Biochemist: The target is the toxin RelG. Where does the nanobody sit on it?

Structural biologist: On a helical surface rich in lysine and arginine, and on the neighboring strand. All structures and binding outcomes here come from computation, not measurement.

Biochemist: Numbering runs sequentially along each chain.

The target sequence: MTYKLSISRKAQKQLAKLPANDYKKVKQTILDLADEPRPAGSKKLKGRNGWRVRQGDYRIIYDIEDDVLVVTVLDAGHRKDIYKK

The starting nanobody: EVQLVESGGGVVQPGRSLRLSCAASGFSIEMILTHWVRQAPGKGLEWIGNIDILGSTDYNPSLKSLVTISRDDSTNTLYLQMNSLRAEDTAIYYCARDDPDDPDADDDLYWGKGTLVTVSS

Structure prediction before any mutation:
Amino acid sequence: MTYKLSISRKAQKQLAKLPANDYKKVKQTILDLADEPRPAGSKKLKGRNGWRVRQGDYRIIYDIEDDVLVVTVLDAGHRKDIYKK
Amino acid sequence: EVQLVESGGGVVQPGRSLRLSCAASGFSIEMILTHWVRQAPGKGLEWIGNIDILGSTDYNPSLKSLVTISRDDSTNTLYLQMNSLRAEDTAIYYCARDDPDDPDADDDLYWGKGTLVTVSS
Repeated sequence: MTYKLSISRKAQKQLAKLPANDYKKVKQTILDLADEPRPAGSKKLKGRNGWRVRQGDYRIIYDIEDDVLVVTVLDAGHRKDIYKK
Repeated sequence: EVQLVESGGGVVQPGRSLRLSCAASGFSIEMILTHWVRQAPGKGLEWIGNIDILGSTDYNPSLKSLVTISRDDSTNTLYLQMNSLRAEDTAIYYCARDDPDDPDADDDLYWGKGTLVTVSS
């Protein structure tokens, strides 16, 4: 079952600042969510709606809408930065 | 150095189609949100649409049936296909990309120099 992916403008700007190798790895992790939105190691967030997956020191925050088969990536950034705000 | 260079403008007759190109250098066109925007003589900026890093396009609803945005990652080029051109489509057409160093300012773009399209009989 394949989900439609969306990515926020904020998350796209965050990704654009990554080193090229890290960008490739993080983008691939995002793309893989279309085929499996809850991969091994994913985690439902506490204190806010949404989910988180990891790629190295980076965290990707996203929403899953199972009823319409949509995954929306909301944030992507270094773990030290993504939780402080 | 980041550069965006539009081409393909010129004088076209009403009812015709035109494809504009935007050659990007200094960054990979696929890695950041890019836009087409136009400015008719004496008017403000009008957003046409964008294409995101996933390849998804979004369009100004008033133009959606008339335009198509695409890109060619192998040539690092953004395209705007415009169909059924009218006199009111006369404008300078700009490609632009987001500025990732300004995460909160959605209007702060890196702009090309523009290409003039004149729709006239």

The first trial is D99N in CDR3, where Asp99 grazes target Lys13. What happens?

Structural biologist: The modelled interaction gets stronger, and D99N enters the parent sequence, our running best. Asn99 also only grazes that lysine, so the contacts don't explain the gain.

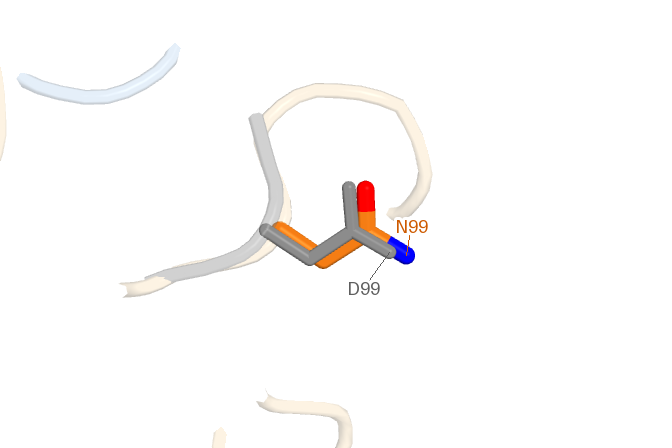
The D99N site, with the old side chain gray and the new one orange; target residues, blue in other close-ups, are too distant to appear. Dashes in these pictures mark polar contacts in a single prediction; the text follows the consensus of the predictions, so the two can differ.

Biochemist: What about D98Y with D101S? Asp98 lies against target Arg9 and Lys13, salt-bridging the arginine, while Asp101 skims target Lys17.

Structural biologist: The calculation strongly disfavors the pair, and no reliable pose emerges. Losing the salt bridge is a plausible cause, but neither mutation is isolated.

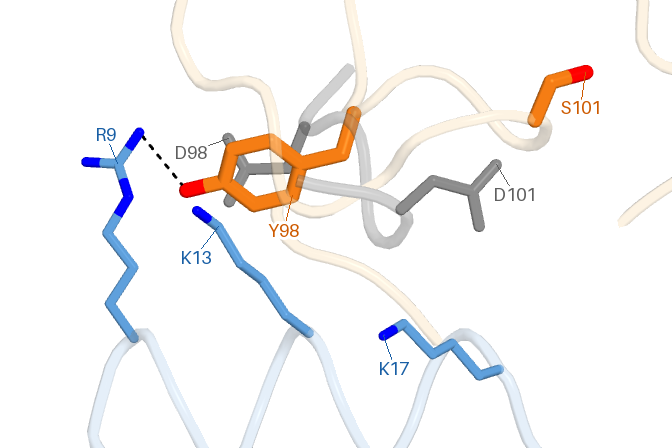
D98Y and D101S with target Arg9, Lys13 and Lys17.

Biochemist: Next come E30G in CDR1 and S56N in CDR2. Glu30's backbone hydrogen-bonds to target Tyr23, and Ser56 has no lasting contact.

Structural biologist: The predicted effect is positive, and both are kept. Gly30 merely brushes target Tyr23 and Lys27, but Asn56 hydrogen-bonds to the backbone of target Leu5. Binder Met31 gains contact with target Ala16 and a backbone hydrogen bond to Tyr23, and binder Ala105's backbone bonds to target Lys13. Asparagine's longer reach may help, as may glycine's flexibility.

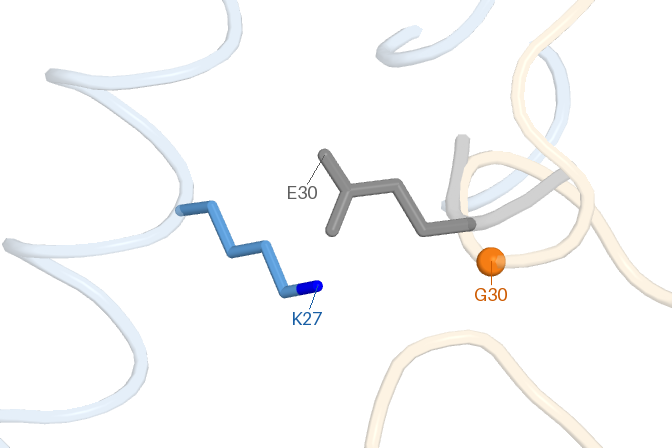
E30G beside target Lys27.

Biochemist: And G30W with P103L? Gly30 has those faint contacts, and Pro103 in CDR3 hardly reaches target Lys13.

Structural biologist: The calculation favors them, so both join the parent sequence. Trp30 rests on target Tyr23, and Leu103 against target Lys10, Lys13 and Gln14. Either could help by burying nonpolar surface, which both a tyrosine ring and lysine's carbon chain offer.

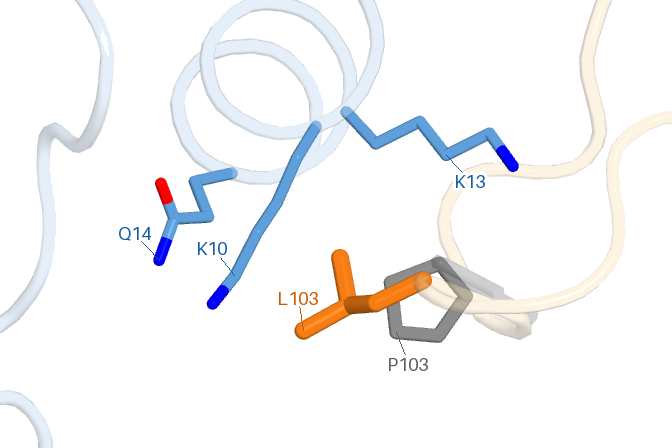
P103L with target Lys10, Lys13 and Gln14.

Biochemist: Leu33 in CDR1 leans on target Arg9. How does L33Y fare?

Structural biologist: The modelled interaction gets much weaker. Tyr33 touches target Arg9 and Gln12, and binder Asp52 also settles against that glutamine. The added contacts don't explain the loss, though the ring may be too bulky here.

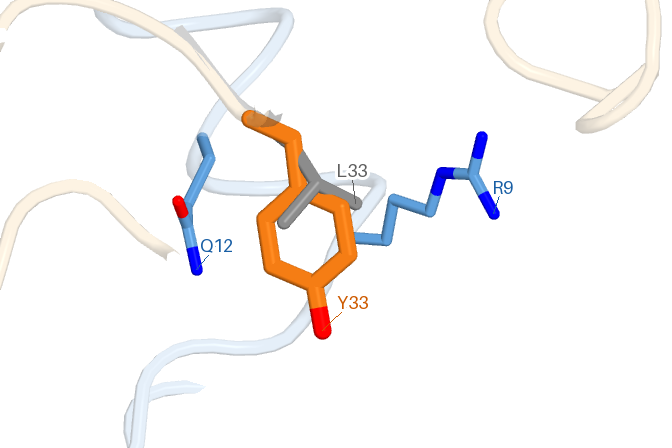
L33Y with target Arg9 and Gln12.

Biochemist: Its neighbor Ile32 contacts target Ala16. What does I32P do?

Structural biologist: Its predicted effect is negative. Pro32 meets target Gln12 and Ala16, and binder Trp30 gains hydrogen bonds to the target backbone at Ala16 and Leu18. However, binder Met31 loses its hold on target Ala16 and Tyr23. Proline's rigid backbone probably reshapes the loop at a net cost.

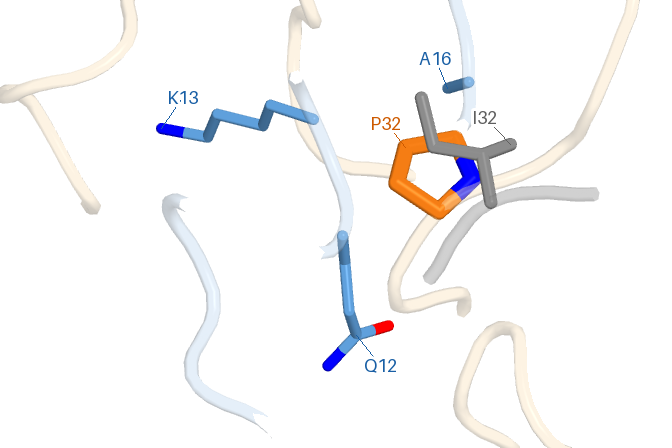
I32P with target Gln12, Lys13 and Ala16.

Biochemist: Suppose I32L comes with D98W, changing the residues against target Ala16 and against target Arg9 and Lys13.

Structural biologist: That is heavily disfavored by the calculation. The nanobody adopts another pose, with Leu32 just reaching target Gln12 and Trp98 making no stable contact. The missing salt bridge is again a suspect, although I32L could contribute.

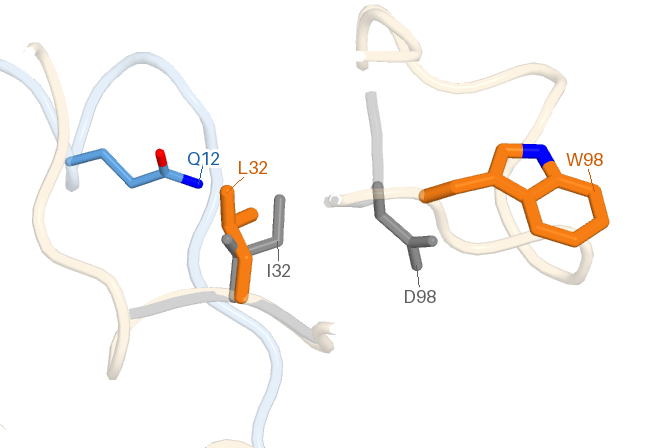
D98W and I32L with target Gln12, the old binder laid onto the new pose.

Biochemist: Leu109 in CDR3 only skims target Arg9. What follows from L109W?

Structural biologist: A large negative predicted effect. Trp109 still skims the arginine, but hydrogen bonds from binder His35 to target Arg9 and binder Met31 to target Tyr23 disappear, as does binder Asp106's salt bridge to target Lys13. The big ring may displace the surrounding loops.

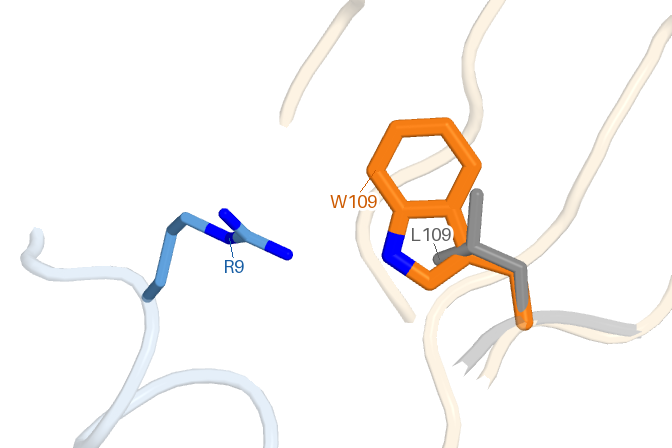
L109W near target Arg9.

Biochemist: How about L33T with L54Y? Leu33 contacts target Arg9, and Leu54 in CDR2 lies along target strand residues Leu5, Ser6 and Ile7.

Structural biologist: The modelled interaction becomes far weaker, with no dependable pose. Threonine might cover too little, or tyrosine might crowd the strand; this trial cannot separate them.

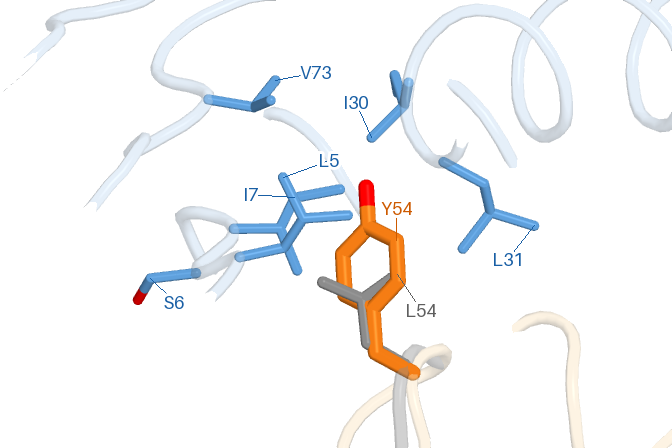
L54Y laid onto the earlier pose, with target Leu5, Ser6, Ile7, Ile30, Leu31 and Val73.

Biochemist: Asp52 in CDR2 lightly touches target Ile7 and Gln12. And D52H?

Structural biologist: The calculation strongly disfavors it and cannot place the nanobody with confidence. Such faint contacts explain little, but aspartate's small size or negative charge may matter beside this basic surface.

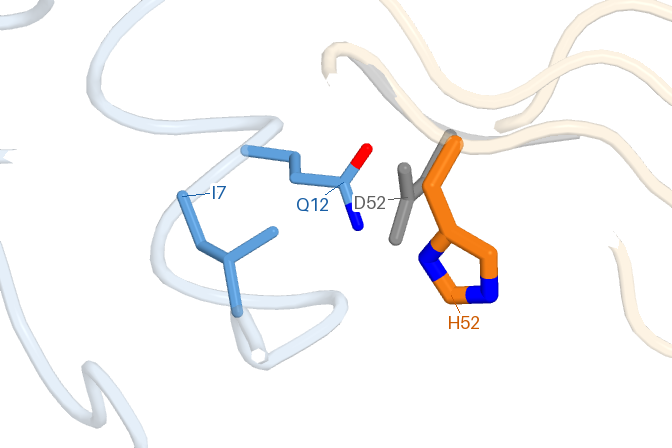
D52H laid onto the earlier pose, with target Ile7 and Gln12.

Biochemist: Take W30K with P100W. Trp30 sits on target Tyr23, and Pro100 in CDR3 against target Lys13, Ala16 and Lys17.

Structural biologist: The predicted effect is sharply negative, and the pose is unresolved. Lysine adds positive charge near a positive site, while tryptophan may not fit where proline meets the helix. Either could be responsible.

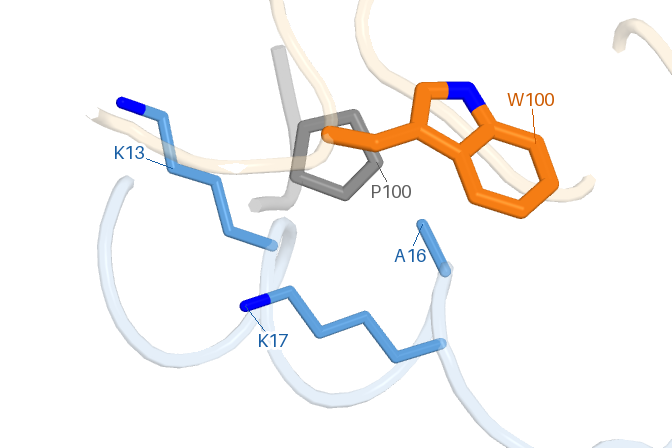
P100W with target Lys13, Ala16 and Lys17.

Biochemist: What if L54V alone changes the leucine lying along target Leu5, Ser6 and Ile7?

Structural biologist: The modelled interaction weakens. Of those three, Val54 retains only Ile7, so valine seems too short to span the strand.

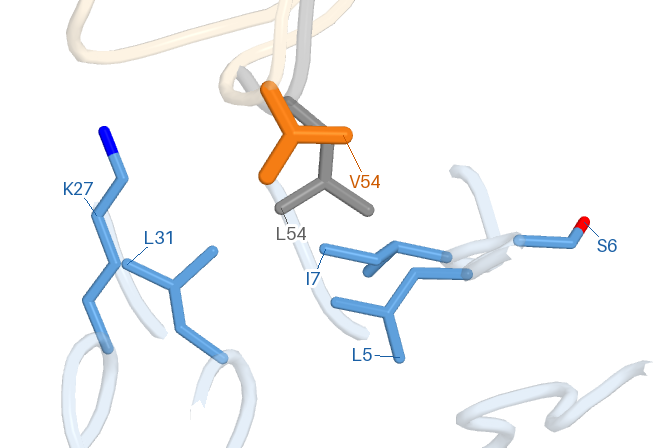
L54V with target Leu5, Ser6, Ile7, Lys27 and Leu31.

Biochemist: Back to binder Leu109, at the fringe of target Arg9. How does L109D compare with the parent sequence?

Structural biologist: It is strongly disfavored by the calculation. Asp109 finds no steady partner, binder Met31 loses contact with target Ala16 and its hydrogen bond to Tyr23, and binder Pro100 comes off target Lys13. Since tryptophan also disrupts contacts elsewhere, leucine probably supports the shape of the binding loops.

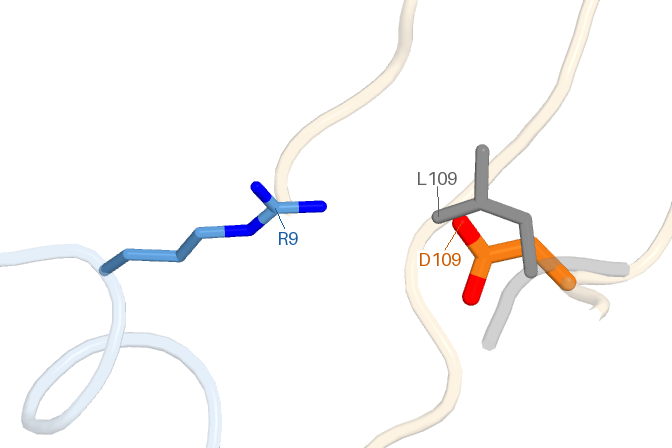
L109D near target Arg9.

Biochemist: Consider I53Y with N99Y. Ile53 in CDR2 nestles against target Ile7 and Gln12, its backbone hydrogen-bonding to target Gln12 and Lys27. Asn99 grazes target Lys13.

Structural biologist: Together they leave the modelled interaction much weaker, without a trustworthy pose. Tyrosine may overfill Ile53's space, though N99Y could share the blame.

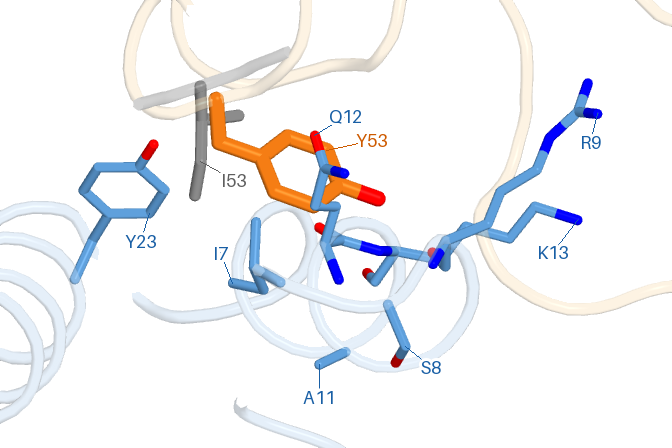
I53Y laid onto the earlier pose, with target residues including Ile7, Arg9, Gln12 and Tyr23.

Biochemist: And D98Y with D102Y? Asp98 salt-bridges target Arg9 and touches target Lys13, to which Asp102's backbone hydrogen-bonds.

Structural biologist: The predicted effect is strongly negative. The pose changes, and neither tyrosine holds a contact. Every variant replacing Asp98 fares badly, suggesting that its charge matters, but each carries a second mutation.

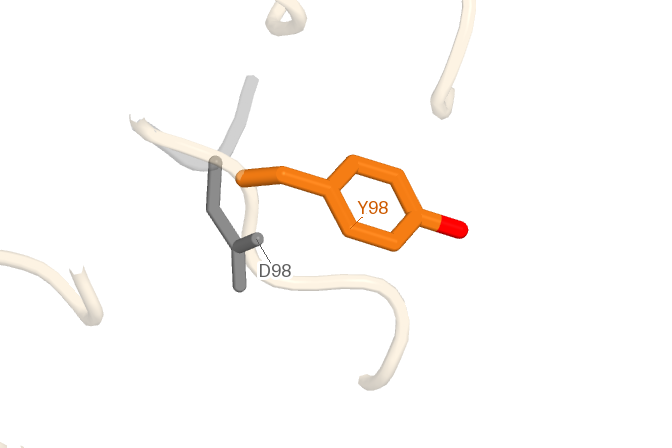
D98Y, with the old binder laid onto the new pose and no target residue close enough to draw.

Biochemist: Ala105 in CDR3 hydrogen-bonds through its backbone to target Lys13. What does A105N bring?

Structural biologist: The calculation favors it, and it joins the parent sequence. Asn105 only brushes that lysine, without the hydrogen bond, so the contacts leave the gain unexplained.

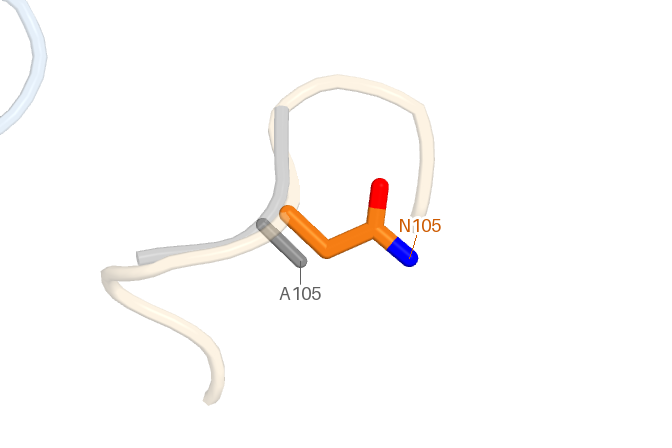
A105N, with no target residue close enough to draw.

Biochemist: Which variant ranks highest overall?

Structural biologist: The one carrying E30W, S56N, D99N, P103L and A105N. Its modelled interaction is far stronger than the starting nanobody's, and its interface is predicted with confidence.

Its sequence: EVQLVESGGGVVQPGRSLRLSCAASGFSIWMILTHWVRQAPGKGLEWIGNIDILGNTDYNPSLKSLVTISRDDSTNTLYLQMNSLRAEDTAIYYCARDNPDDLDNDDDLYWGKGTLVTVSS

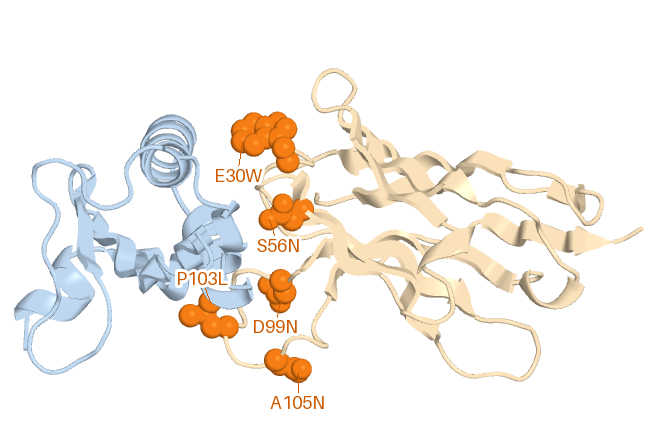
The final complex, with the target pale blue, the binder pale orange and side chains that differ from the start as orange spheres.

Biochemist: So what does this target want from a binder?

Structural biologist: The predictions favor well-placed acidic side chains facing its basic helix. Binder Asp98 pairs with target Arg9, binder Asp106 with Arg9 and Lys13, and binder Asp101 with Lys17, while binder His35 hydrogen-bonds to Arg9.

Around these, they favor nonpolar packing: binder Trp30, Met31 and Ile32 over target Tyr23 and Ala16, binder Leu33, Pro100 and Leu103 along the helix, and binder Ile53 and Leu54 at the strand, where binder Asn56 adds a hydrogen bond. Trp30, Asn56 and Leu103 each arrive with another mutation, so their individual value is uncertain. Asparagine is preferred at binder positions 99 and 105.

In the binder, the predictions argue against proline at 32, tyrosine at 33, histidine at 52, valine at 54 and probably aromatics at 98. They also favor keeping Leu109, although it scarcely meets the target.